The target is a LysR family transcriptional regulator from Actinomycetes, possibly just one domain of it: MELQQLRYAVAIAEEQSFTRAAERCFVVQSALSRQIKSLEGELGVRLFARTSRKVEATPAGEAFVEQARLCLRAAERAKVAAAAAHGEIRGSLTIGVDC

The starting binder is an antibody Fv with a heavy chain (HC) and a light chain (LC): VH: DVQLQESGPSLVKPSQTLSLTCSVTGDSITSKAWSWIRKFPGNRLEYMGYVSLSGSTLYNPSLKSRISITRDTSKNQYYLDLNSVTTEDTATYYCANYLLNYWGQGTLVTVSA VL: DIVLTQSPATLSVTPGNSVSLSCRASQSIDTFLHWYQQKSHESPRLLIKAASQRMSGIPSRFSGSGSGTDFTLSINSVETEDFGMYFCQQSEDGLFTFGGGTKLEIK

Numbering runs sequentially along each chain. Binder residues carry HC or LC, and residues without a prefix belong to the target.

The site includes a helical stretch from Lys37 to Leu43, the loop Gly44–Val45–Arg46, and a second helical patch around Pro59 and Ala60. At the start, the LC faces the first helix and the loop, while the HC gathers around Pro59. All structures and binding outcomes here are computed, with no affinity measurements behind them.

## Variant 1

Problem: What does LC Phe32→Leu do, trading a CDR-L1 aromatic ring for a smaller, branched side chain?

Solution: The modelled interface improves. LC Leu32 keeps the ring's contacts with Gly44, Val45 and Arg46, giving up only Glu40, and LC Ser91 gains a hydrogen bond to the Gly44 backbone. Leucine may let the loop settle more closely while still covering it. This variant becomes the current lead.

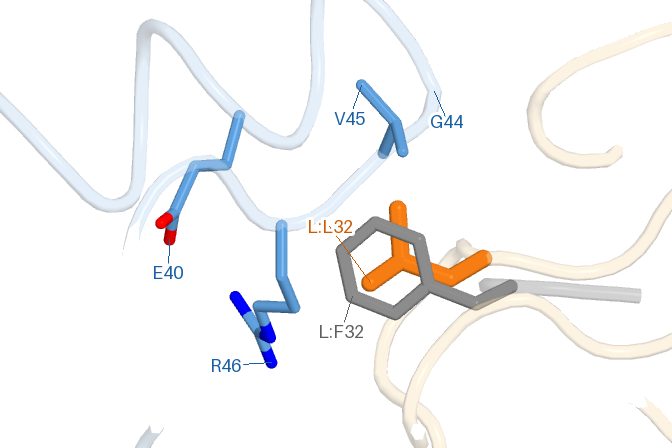
LC Phe32→Leu, with the old side chain gray, the new one orange, and target residues Glu40, Gly44, Val45 and Arg46 blue. These views use one predicted model apiece and draw its polar contacts as dashes; the text counts only contacts that most of the models share.

## Variant 2

Problem: HC Leu53→Gln + LC Thr31→Asn puts amides into CDR-H2 and CDR-L1. How does the design respond?

Solution: Computed binding goes up. HC Leu53 lay against Ala63; the glutamine instead touches Pro59 and hydrogen-bonds to its backbone, although HC Ser52 loses its Pro59 contact. LC Asn31 turns a glancing approach to Gly41 into close contact and a backbone hydrogen bond. Either mutation could account for the gain, and both are carried forward.

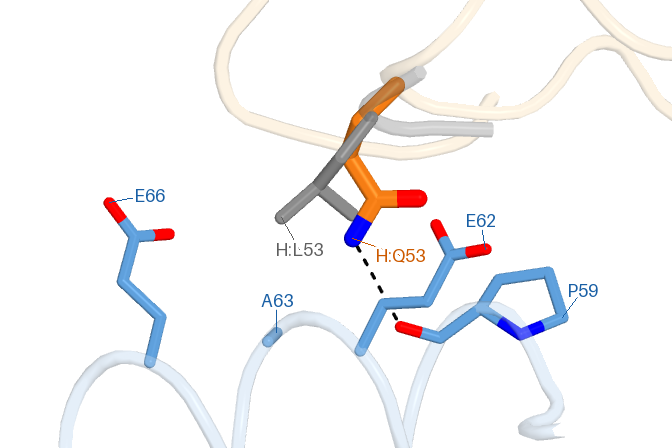
HC Leu53→Gln with target residues Pro59, Glu62, Ala63 and Glu66.

## Variant 3

Problem: What follows from LC Glu92→Trp, which replaces a CDR-L3 acid with a large aromatic group?

Solution: The variant is predicted to bind worse. Tryptophan rests against Arg46 and hydrogen-bonds to it through its own backbone, but the glutamate's salt bridge is gone. So are the bridge from LC Asp30 to Arg46 and the contact of HC Leu99 with Val45. Bulk seems a poor substitute for charge pairing, and the current lead stands.

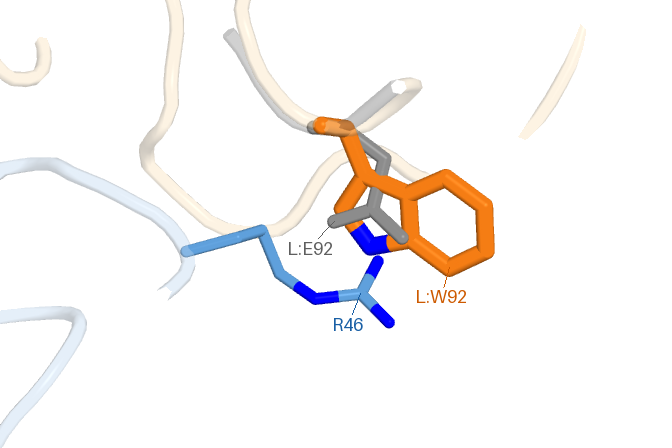
LC Glu92→Trp beside target Arg46.

## Variant 4

Problem: In CDR-L3, LC Ser91→Asn exchanges a hydroxyl for an amide. Does it matter?

Solution: The modelled interaction gets stronger, and the mutation is kept. Both side chains hydrogen-bond to the Gly44 backbone, so the contacts alone do not explain the difference. Asparagine may reach it with better geometry.

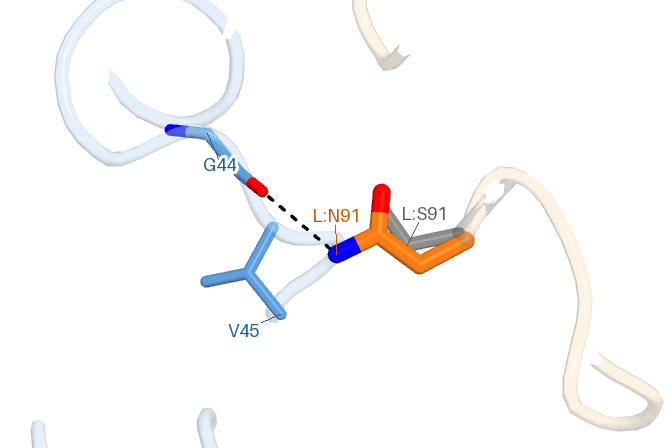
LC Ser91→Asn with target Gly44 and Val45.

## Variant 5

Problem: LC Asp30→Glu lengthens a CDR-L1 acid by one carbon. What is the effect?

Solution: Computed binding is essentially unchanged. Glutamate keeps the salt bridge to Arg46 and adds one to Lys37, while LC Glu92 settles against Arg46. The new pairing may only just repay the cost of ordering flexible side chains and displacing water. The current lead keeps aspartate.

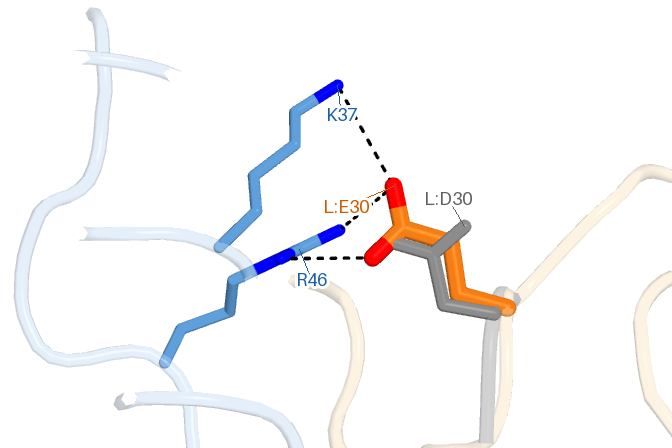
LC Asp30→Glu with target Lys37 and Arg46.

## Variant 6

Problem: How does HC Leu99→Asn + LC Ala50→Thr fare, adding polarity to CDR-H3 and a branched side chain to CDR-L2?

Solution: The modelled interface deteriorates sharply. In the current lead, HC Leu99 sits against Val45, and LC Ala50 just grazes Gly41 and Gly44. The variant cannot be placed reliably on the target, so its contacts are unknown. Lost hydrophobic contact and crowding near the glycines are both plausible causes. Neither mutation is kept.

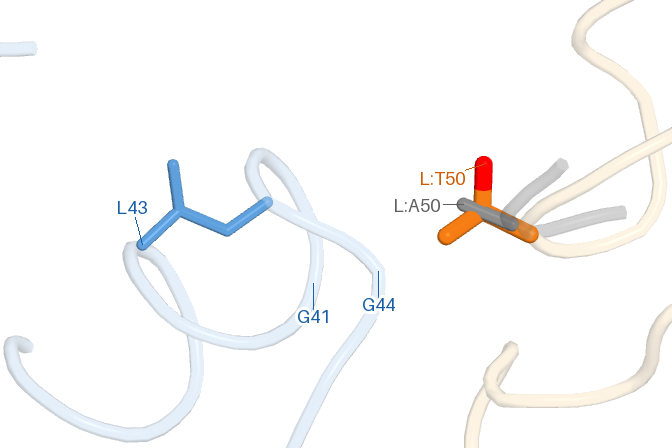
LC Ala50→Thr with target Gly41, Leu43 and Gly44.

## Variant 7

Problem: What happens when HC Tyr98→Trp enlarges an aromatic side chain in CDR-H3?

Solution: The mutation is expected to reduce affinity greatly. Tryptophan retains Pro59 and Ala60 and also reaches Val45 and Thr58. However, HC Leu99 loses Val45, and LC Asn31 loses both its contact and its hydrogen bond with Gly41. The larger ring appears to gain ground at the expense of the wider fit, so tyrosine stays.

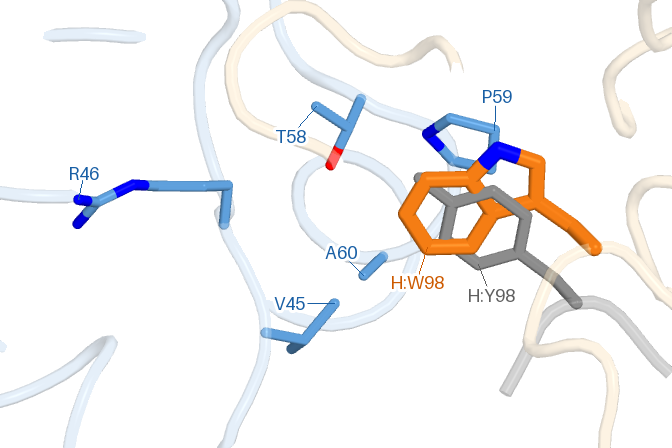
HC Tyr98→Trp with target Val45, Arg46, Thr58, Pro59 and Ala60.

## Variant 8

Problem: LC Gln53→Glu + LC Asn91→Arg turns neutral amides in CDR-L2 and CDR-L3 into charged groups. What results?

Solution: Computed binding goes down. LC Gln53 hydrogen-bonded to the Glu42 backbone, whereas glutamate hardly reaches that residue. LC Arg91 lies against Val45 without the asparagine's bond to Gly44. Either lost bond could matter, as could repulsion between LC Glu53 and Glu42. The pair is dropped.

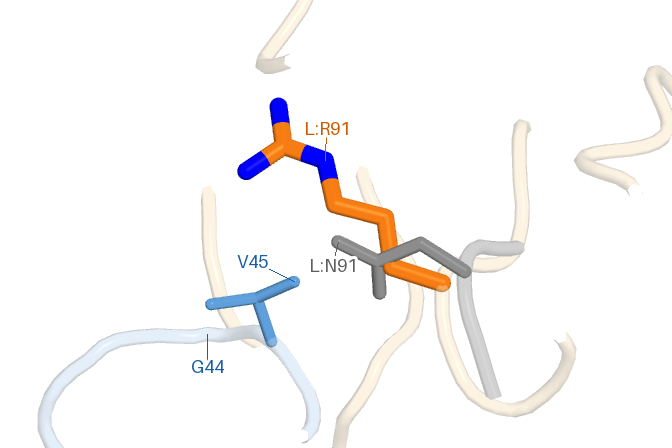
LC Asn91→Arg with target Gly44 and Val45.

## Variant 9

Problem: What does a compact, nonpolar side chain do in LC Asn91→Val?

Solution: The modelled interaction gets much weaker. Valine touches Arg46, but its side chain cannot hydrogen-bond to Gly44, and HC Tyr98 loses contact with Ala60. Leaving the target backbone without its polar partner is a likely cost. The current lead retains asparagine.

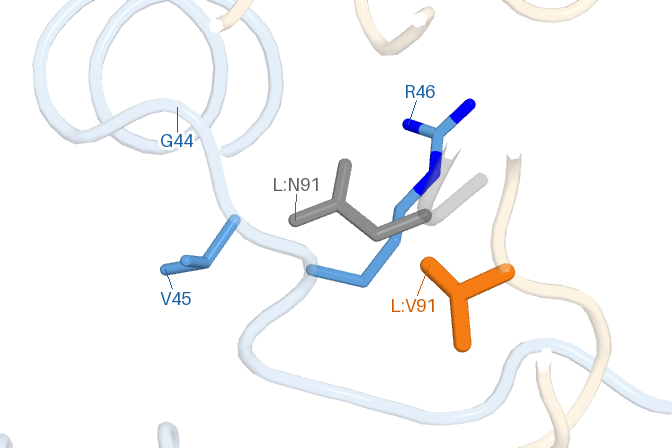
LC Asn91→Val with target Gly44, Val45 and Arg46.

## Variant 10

Problem: HC Tyr50→Ile swaps a CDR-H2 ring for a branched aliphatic group. How does it compare?

Solution: This variant is predicted to bind worse and is set aside. Isoleucine still meets Pro59, but HC Ala33 and HC Gln53 lose their hold on it, including the backbone hydrogen bond. HC Ser52 now touches Pro59, and HC Gln53 bonds to Glu66 instead. The ring may help organize the cluster around the proline.

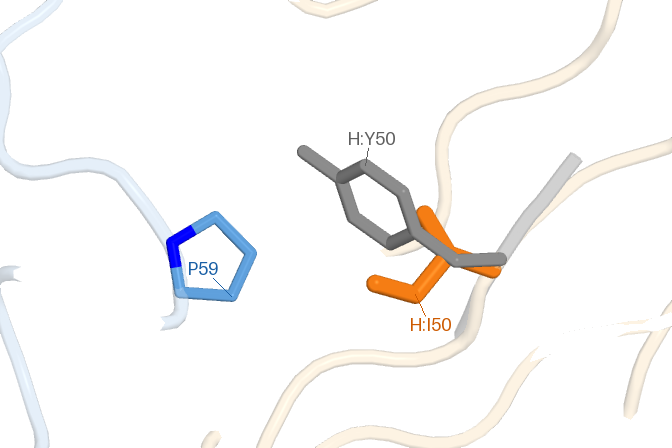
HC Tyr50→Ile beside target Pro59.

## Variant 11

Problem: What comes of LC Leu32→Ser + LC Glu92→Asn, which places small, neutral polar residues in CDR-L1 and CDR-L3?

Solution: Computed binding goes down steeply. Where leucine covered Gly44, Val45 and Arg46, serine only brushes Arg46. LC Asn92 offers that arginine a hydrogen bond in place of a salt bridge, and LC Asn31 no longer nestles against Gly41. Lost coverage and lost charge may both contribute, in unknown shares. The current lead is unchanged.

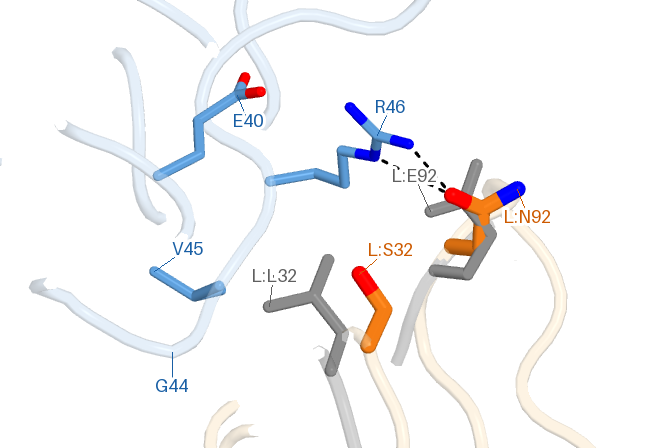
LC Leu32→Ser + LC Glu92→Asn with target Glu40, Gly44, Val45 and Arg46.

## Variant 12

Problem: LC Asn91→Gln keeps the amide but moves it one carbon outward. What changes?

Solution: The modelled interface deteriorates. Glutamine preserves the Gly44 hydrogen bond and adds contact with Val45; LC Leu32 reaches Glu40, and LC Asp93 bonds to the Arg50 backbone. Against this, contacts disappear between HC Tyr98 and Ala60, LC Asn31 and Gly41, and LC His34 and Gly44. The extra length probably shifts how the binder sits, and asparagine stays.

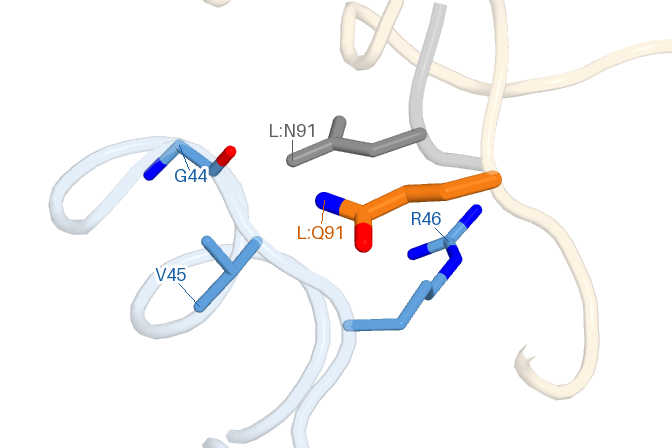
LC Asn91→Gln with target Gly44, Val45 and Arg46.

## Variant 13

Problem: How does a flexible hydrophobic chain perform in CDR-H3, with HC Tyr98→Met?

Solution: The design is predicted to bind far worse. Methionine touches Pro59 and Ala60 just as tyrosine does, and HC Ser52 even gains contact with Pro59, so the contacts leave the loss unexplained. Tyrosine's particular size and flat shape may be what counts, and it is retained.

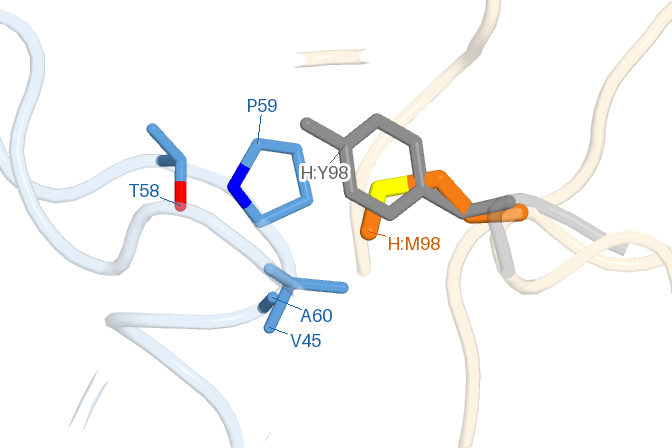
HC Tyr98→Met with target Val45, Thr58, Pro59 and Ala60.

## Variant 14

Problem: LC Leu32→Tyr brings a ring back to CDR-L1, now with a hydroxyl. What is the outcome?

Solution: The modelled interaction gets far weaker. Tyrosine keeps leucine's loop contacts, reaches Glu40 and hydrogen-bonds to Arg46, while LC Asn31 loses its close contact with Gly41. These changes hardly explain so large a drop. Since leucine also outperformed phenylalanine, a ring may be too bulky here. Leucine remains.

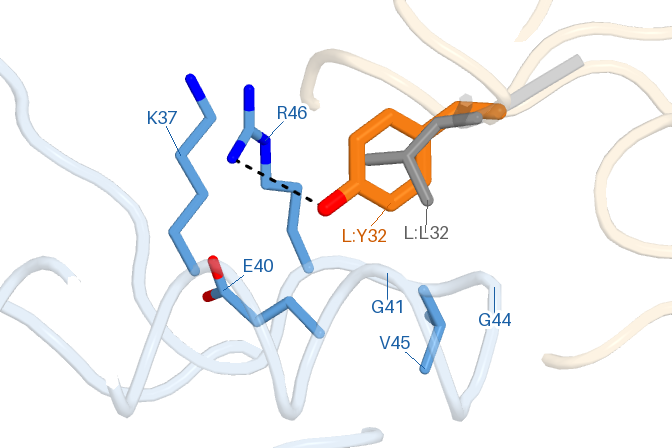
LC Leu32→Tyr with target Lys37, Glu40, Gly41, Gly44, Val45 and Arg46.

## Variant 15

Problem: What does removing a hydroxyl from CDR-H2 do, in HC Tyr50→Phe?

Solution: Computed binding holds about level. Phenylalanine lies against Pro59 as tyrosine does. Taken with the isoleucine result, this suggests that the ring matters and the hydroxyl adds little. The current lead keeps tyrosine.

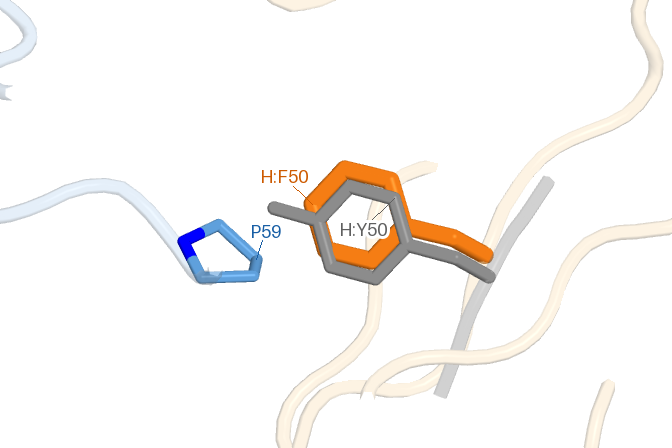
HC Tyr50→Phe beside target Pro59.

## Variant 16

Problem: LC Gly94→Gln adds a long polar side chain to CDR-L3. How does the design fare?

Solution: The mutation is expected to enhance affinity and is adopted. Glycine made no lasting contact with the target, whereas glutamine reaches Thr58. LC Glu92 also now rests against its salt-bridge partner, Arg46. The gain plausibly comes from extending the interface while preserving existing contacts.

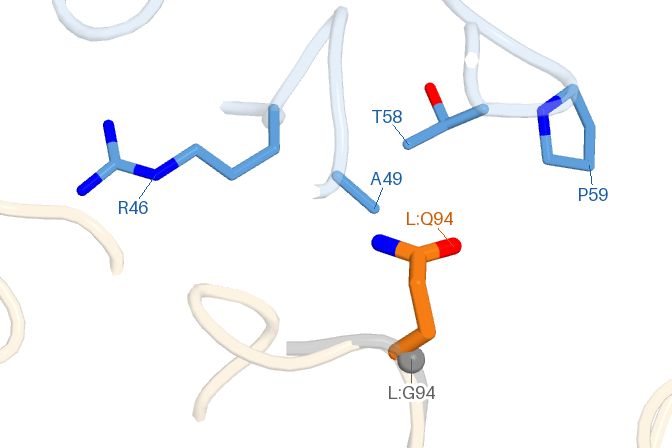
LC Gly94→Gln with target Arg46, Ala49, Thr58 and Pro59.

## What this target wants

The best design is variant 16, carrying HC Leu53→Gln + LC Thr31→Asn + LC Phe32→Leu + LC Ser91→Asn + LC Gly94→Gln. It is predicted to bind far better than the starting binder, and its interface is modelled with confidence.

Its sequence is: VH: DVQLQESGPSLVKPSQTLSLTCSVTGDSITSKAWSWIRKFPGNRLEYMGYVSQSGSTLYNPSLKSRISITRDTSKNQYYLDLNSVTTEDTATYYCANYLLNYWGQGTLVTVSA VL: DIVLTQSPATLSVTPGNSVSLSCRASQSIDNLLHWYQQKSHESPRLLIKAASQRMSGIPSRFSGSGSGTDFTLSINSVETEDFGMYFCQQNEDQLFTFGGGTKLEIK

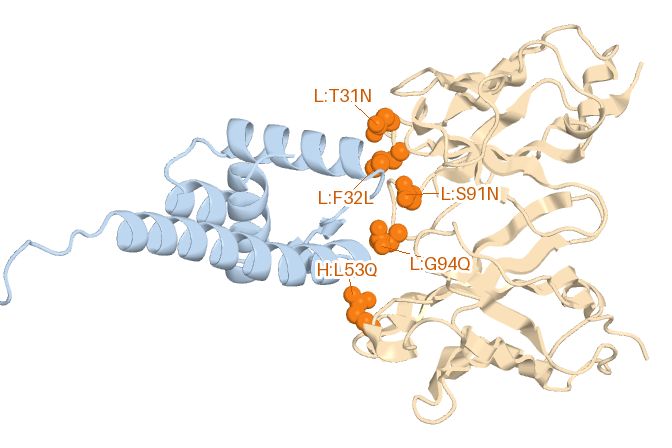
The whole final complex, with the target pale blue, the binder pale orange, and side chains that differ from the start as orange spheres.

Around Pro59 and Ala60, the predictions favor aromatic rings of a particular size: tyrosine at HC 98, and tyrosine or phenylalanine at HC 50. HC Ala33 and HC Gln53 complete the cluster at the proline.

Along the Gly44–Arg46 loop, they favor a medium aliphatic side chain at LC 32 and the short amide of asparagine at LC 91, which bonds to the target backbone. Acids at LC 30 and LC 92 pair with Arg46, and glutamine at LC 94 extends the interface to Thr58. The best design also has backbone-binding amides at LC 31, LC 53 and HC 53, and HC Leu99 against Val45, although these positions were changed only in paired mutations.

The predictions argue against aromatic bulk at LC 32, longer or nonpolar side chains at LC 91, tryptophan at LC 92, isoleucine at HC 50, and tryptophan or methionine at HC 98. Extra contacts alone are a poor guide to computed binding here, especially when they displace those that neighboring residues already make.